Tracing side chains in a minibinder against a DUF732 protein

The target was a DUF732 domain-containing protein from Nocardiopsis, possibly just one domain of it. The site was mostly helical, with nonpolar side chains lying among charged ones and short stretches of loop.

Target sequence: MAHPRALAAMTAVLLALTAGCSAYDEDAHRSDVADVLGVDPDEMDDQTWQELRETADTVCASDERQFSLGATALSDGGDPARALSVRRVHVEHVCPDRLDEYDDVVRGLTY

Starting binder, 69 residues: PTEAEIEAAAERLTREFDEGDQREADEIRANADKMPPEEVQLRLNALKESADLRGSIRLILLRKELRNA

Modelled complex:
Amino acid sequence: MAHPRALAAMTAVLLALTAGCSAYDEDAHRSDVADVLGVDPDEMDDQTWQELRETADTVCASDERQFSLGATALSDGGDPARALSVRRVHVEHVCPDRLDEYDDVVRGLTY
Amino acid sequence: PTEAEIEAAAERLTREFDEGDQREADEIRANADKMPPEEVQLRLNALKESADLRGSIRLILLRKELRNA
Repeated sequence: MAHPRALAAMTAVLLALTAGCSAYDEDAHRSDVADVLGVDPDEMDDQTWQELRETADTVCASDERQFSLGATALSDGGDPARALSVRRVHVEHVCPDRLDEYDDVVRGLTY
Repeated sequence: PTEAEIEAAAERLTREFDEGDQREADEIRANADKMPPEEVQLRLNALKESADLRGSIRLILLRKELRNA
């Protein structure tokens, strides 16, 4: 039985996969949001940035229905293109696995 | 602009922002008998997310404009 070789191969693959995982980079997230807003990251005060950053947690914790309705609500409000772009930056940095889902939702919106 | 003018503009914008969101919430509640209760809650949640995100954006842009004025 070749269990020791199979076990060792599985262990090596798992270690390589974990070593390749991206970590969340809040400075990059803040910088990308600042770019969408046309400001420098330093021009966002830390308290307001934290409040905006926390909305990313709400977005990424949403089930499929809430995820879609959140985008629809932004499309119905003022400055929808910029708001939807900031929401996209949130998804890209905090729940990137949902970025294709987000783009599909936004593609169906009129604004 | 003077510091007093800046404070007045910021307070006015904050008040107008809250009133708009309240009107939208009131419209959802006024139509609640035409939809399932779960849907009412989902739409109110989406409005709150939208208001929080858009509100933070507006504060950032307002502070930049007032700082540079």

The binder's second helix lay along the site. Its L53, I57, I60 and L61 met a nonpolar surface that included target L37, L52, L74 and V86, while its E39, E49, R63 and K64 formed salt bridges with target R65, R87, D45 and E43, respectively. Nothing here was measured: the structures were predicted, and each mutation's effect was inferred from how the model scored the interface. All mutations were in the binder, and each mutant was made from and compared with the current lead, initially the starting design.

The first mutant combined D52Q and I57L. Binder D52 grazed target T55, and I57 rested against target L37, L52 and V86. Predicted binding was essentially unchanged, so neither mutation was kept. The leucine retained those partners and added target A83, while the glutamine hydrogen-bonded to target E54 and the backbone of E51. Extra contacts did not necessarily mean a better interface.

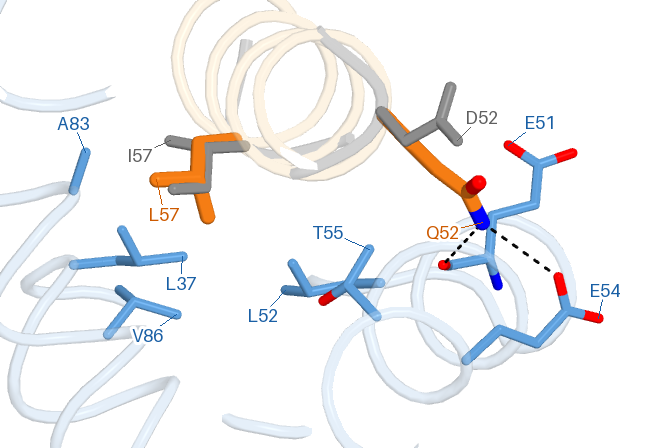
I57L and D52Q near target L37, E51, L52, E54 and V86, with old side chains gray, new ones orange and target residues blue. Dashes in these pictures mark polar contacts in a single prediction; the description keeps to bonds found in a majority of the models.

L59T changed a leucine that lay against target T48. The predicted effect was neutral, and the lead stood. Threonine made the same contact, suggesting that a large hydrophobic group was unnecessary there.

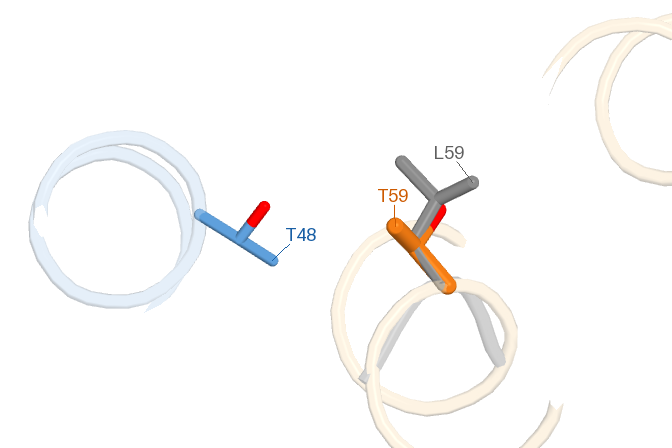
L59T beside target T48.

A46E and S56V replaced two small residues, which touched target L69 and L52, respectively. This mutant was predicted to bind far worse and was dropped. The model could not place it with confidence. Burying a carboxylate near a leucine, or crowding the helix with a branched valine, could each have been responsible.

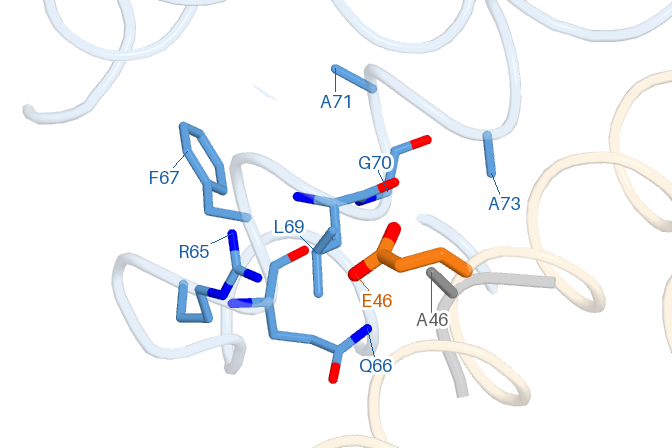
A46E overlaid on the earlier design's pose, near target Q66, L69, G70 and A73.

R54V altered an arginine that leaned on target L74. It was predicted to impair binding severely and was discarded. No reliable binding mode emerged. Arginine has a long nonpolar stem beneath its charged tip, and valine may have been too short to replace it, as well as less suited to a helix.

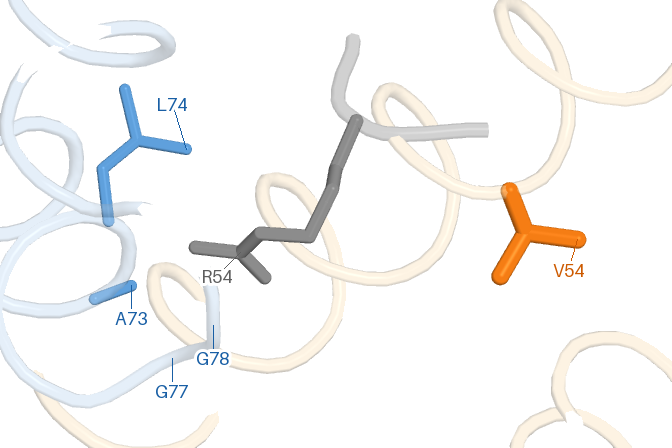
R54V overlaid on the earlier design's pose, near target A73, L74, G77 and G78.

In L47F, the original leucine only brushed target A73. The mutant was level with the current lead by the score and was not adopted. The ring found no lasting partner, so the position probably lay outside the working interface.

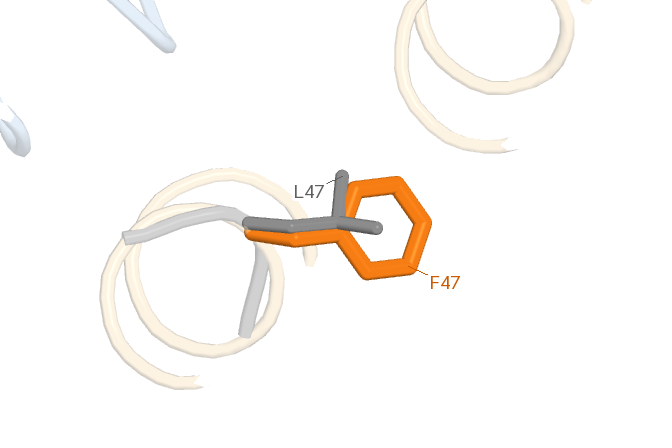
L47F, with no target residue close enough to draw.

L53F and L61Y came together. Binder L53 sat among target T55, L74, A83 and R87, and L61 touched target L37 and R82. The predicted effect was negative, and both were left behind. The phenylalanine also reached target V86 and H90, and the tyrosine hydrogen-bonded to the backbone of target L37, but binder I57 lost target V86. The larger rings may have displaced their neighbors, though neither could be blamed individually.

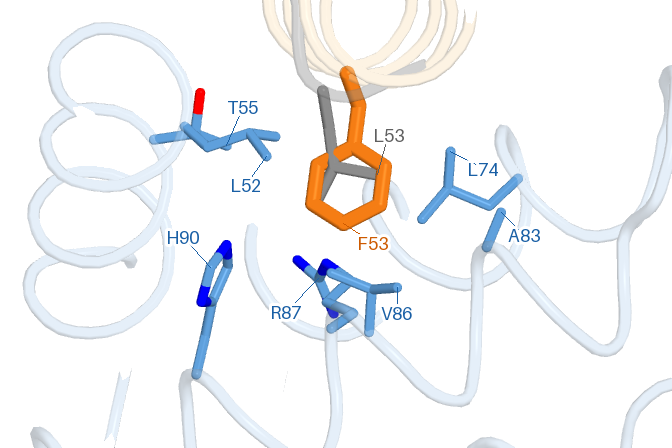
L53F among target T55, L74, A83, V86, R87 and H90.

L53R changed that same leucine, nestled by target L74 and A83, on its own. The mutant was far inferior by the score and was set aside. Its placement on the target was uncertain. A positive charge was probably costly in a largely nonpolar pocket bordered by target R87.

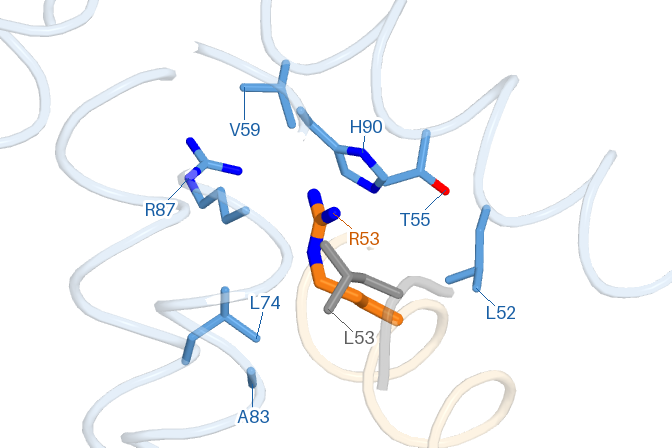
L53R near target L52, L74, A83 and R87.

I57F put a ring where isoleucine had met target L37, L52 and V86. Binding was predicted to be much worse, and the isoleucine stayed. The model settled on no trustworthy arrangement. Since leucine had been tolerated here, the likely problem was the ring's bulk and rigidity.

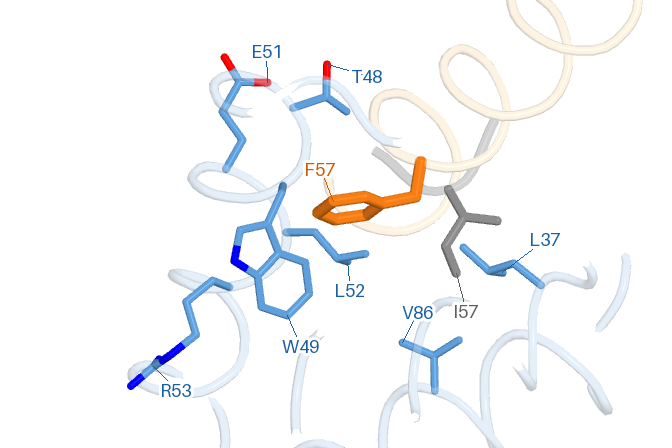
I57F overlaid on the earlier design's pose, near target L37, W49, L52 and V86.

I60V shortened a side chain that contacted target L37, V39, M44 and T48. It was predicted to improve binding, and this mutant became the current lead. Valine kept all those partners with one carbon fewer. It may have let the helix sit more comfortably, although the contacts, some of which were lost elsewhere, did not explain the gain.

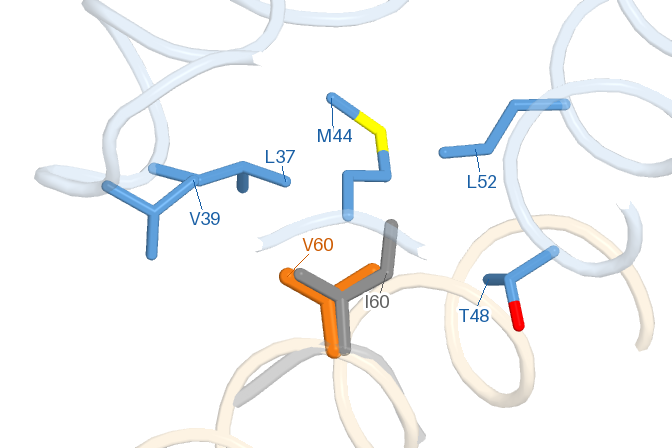
I60V among target L37, V39, M44 and T48.

R23Y, in the binder's first helix, replaced an arginine that hydrogen-bonded to the backbone of target D76. The mutant was inferior by the score, so R23 remained. Tyrosine made no persistent contact, and the loss of that bond plausibly accounted for the decline.

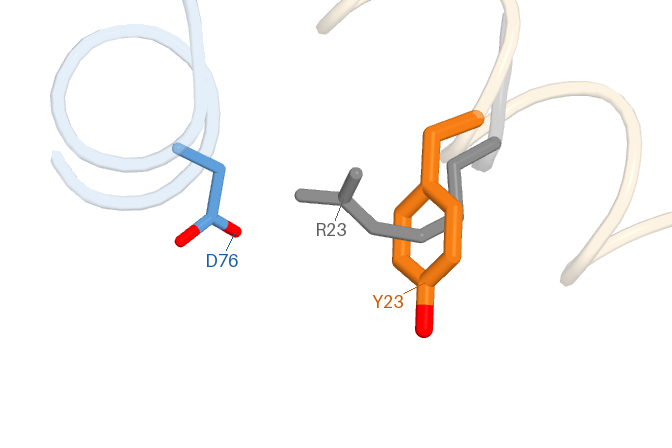
R23Y near target D76.

The next mutant paired A46K with R67M. Binder A46 touched target L69, while R67 lay against target E43 and hydrogen-bonded to its backbone. The predicted effect was strongly negative, and neither was retained. Lysine contacted target L69 and A73, methionine had no stable partner, and binder L42 lost a backbone hydrogen bond to target Q66. Both mutants with a long, charged residue at binder position 46 had fared badly, hinting at limited room, but each carried another mutation.

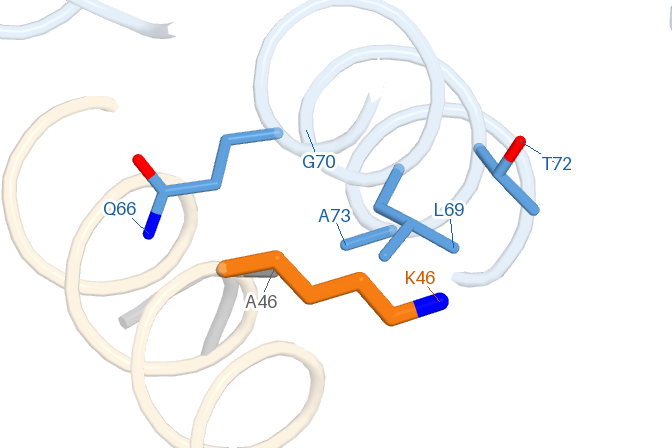
A46K near target Q66, L69, G70 and A73.

S56P replaced the serine resting on target L52. Predicted binding hardly moved, and the lead was unchanged. Proline touched target E51 as well as L52. It lacks the backbone NH used in helical hydrogen bonds, so its extra packing may have been offset by strain.

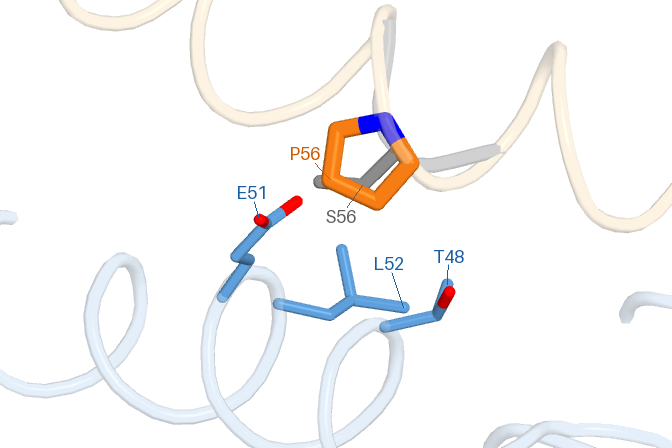
S56P near target T48, E51 and L52.

D21Q removed a charge from the first helix, where the aspartate only skimmed target A73. The mutant was predicted to bind better and took over as the current lead, carrying I60V with it. Glutamine had no consistent target contact, but binder L53 gained packing against target A83 and R87, and binder E49 against target T58. The benefit was probably indirect, perhaps from less repulsion with an acidic target.

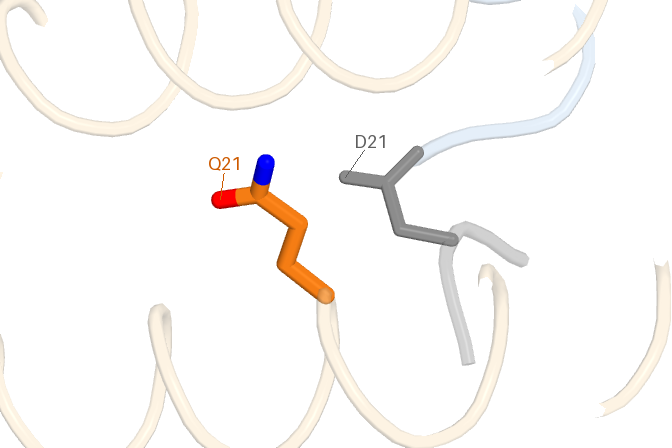
D21Q with the old binder overlaid on the new pose and no target residue close enough to draw.

L53V was combined with R63N. Binder L53 contacted target T55, L74, A83 and R87, while R63 formed a salt bridge with target D45 and a hydrogen bond with T48. Together they were predicted to impair binding greatly, and both were dropped. Valine reached only target T55, asparagine held no contact, and binder K64 lost its salt bridge to target E43. An underfilled pocket and lost charge pairs were both plausible causes.

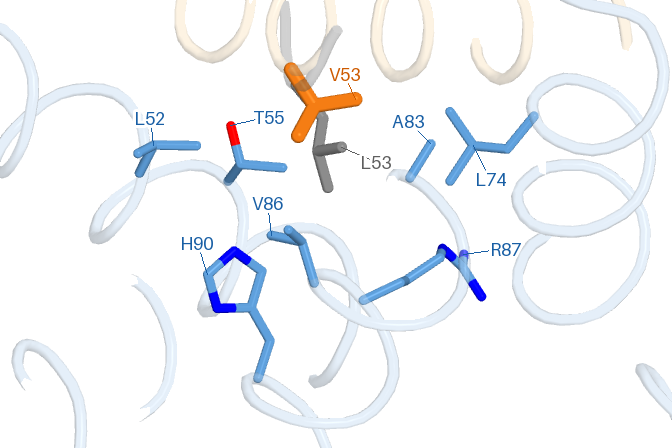
L53V near target T55, L74, A83 and R87.

S56P was then tried on the lead containing D21Q, where the serine still touched target L52. This time the predicted effect was negative, and the mutant was not kept. Proline again met target E51 and L52, but binder L53 lost target T55 and R87, and binder S50 lost target A73. Proline's effect seemed to depend on the surrounding sequence and how the helix was seated.

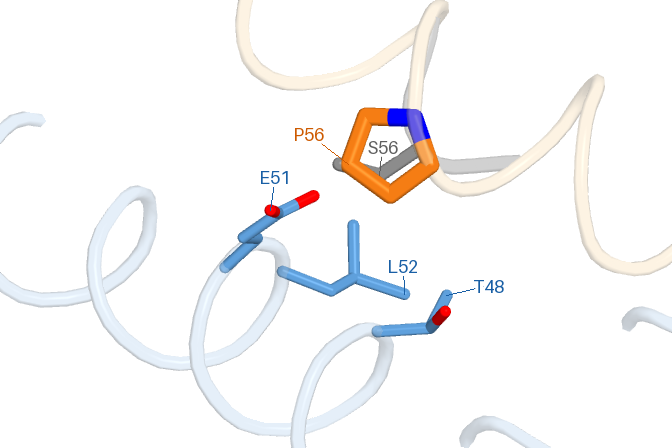
S56P beside target T48, E51 and L52.

D52A trimmed the aspartate that lightly touched target T55. It made no appreciable difference by the score and was not carried forward. Alanine's contact was equally faint. Together with the earlier glutamine, this suggested a permissive position at the interface's edge.

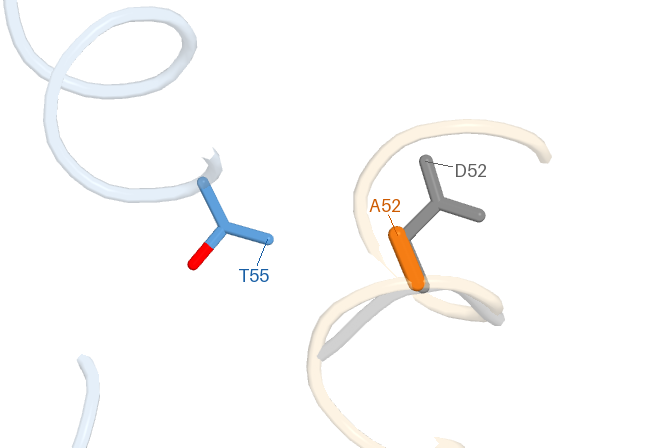
D52A beside target T55.

G55L and S56P were introduced together. Binder G55 had no regular target contact, and S56 lay against target L52. The mutant was superior by the score and became the current lead. Leucine stayed clear of the target, proline kept target L52, and binder I57 gained contact with that same residue, although binder R63 lost its salt bridge to target D45. Because S56P alone had been predicted to impair binding on this lead, G55L appeared to make the difference, perhaps by stiffening the helix beside the proline. It was never tested without the proline.

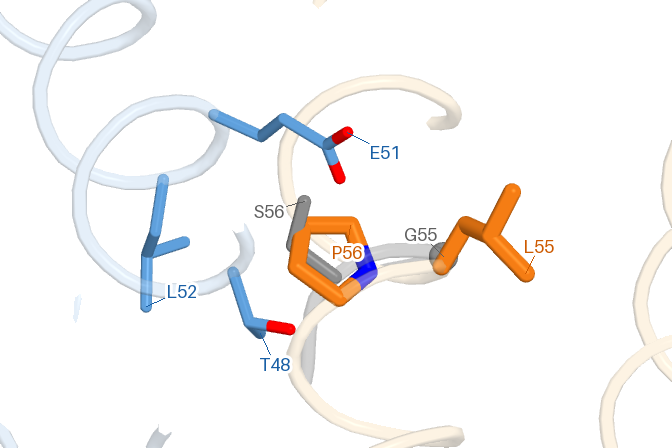
S56P and G55L near target T48, E51 and L52.

Another mutant joined L53F with K64E. Binder L53 sat against target L74, A83, V86 and R87, and K64 touched target V39 and formed a salt bridge with E43. The pair was predicted to bind worse and was not adopted. The ring gained target T55, V59 and H90 but lost A83, while the glutamate put a negative charge next to target E43. Repulsion was a likely cost, though the ring may also have contributed.

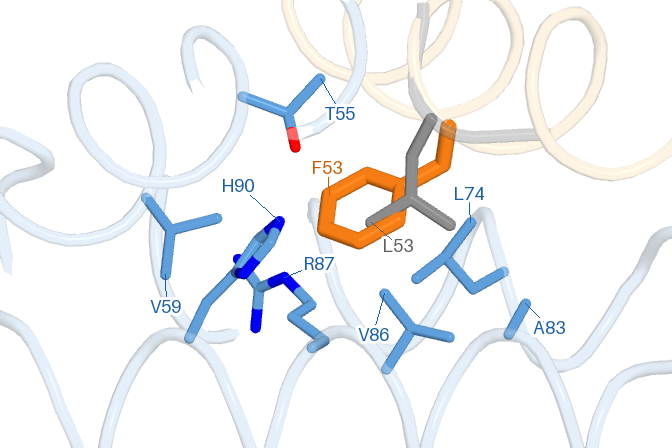
L53F among target T55, V59, L74, V86, R87 and H90.

The best design overall carried D21Q, G55L, S56P and I60V. It was predicted to bind far better than the starting design, with a confidently modelled interface.

Final binder: PTEAEIEAAAERLTREFDEGQQREADEIRANADKMPPEEVQLRLNALKESADLRLPIRLVLLRKELRNA

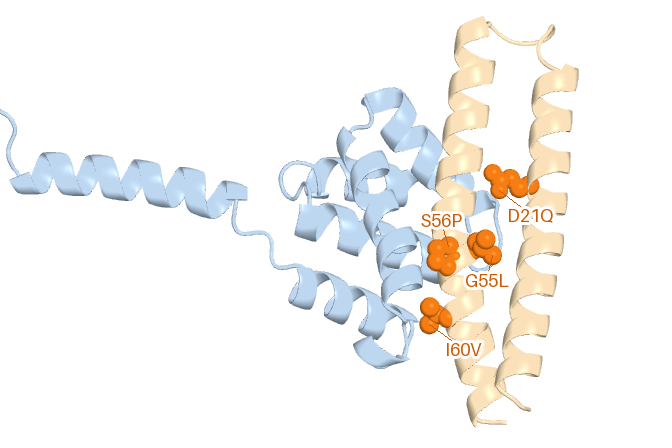
The final complex, with the target pale blue, the binder pale orange and side chains that differ from the start as orange spheres.

For this target, the predictions favored a helix presenting medium-sized aliphatic side chains. At its center were binder L53, against target L74, A83, V86 and R87, and binder I57, against target L37, L52 and V86. Binder V60 and L61 continued that stripe, with valine preferred to isoleucine beside target V39 and M44. Binder L42 and A46 covered target L69, and the long R54 covered target L74. Complementary charges flanked this core: binder E38 and E39 with target R65, binder E49 with target R87, and binder K64 with target E43. Away from direct contact, the predictions favored glutamine at binder position 21, and leucine at 55 when paired with proline at 56, while positions 47, 52 and 59 tolerated the changes tried.

The clearest things to avoid in the binder, by these predictions, were arginine at 53, valine at 54, phenylalanine at 57 and, less severely, tyrosine at 23. Larger or smaller residues at 53, charged residues at 46 and an acid at 64 also looked unfavorable, though that evidence came only from paired mutations.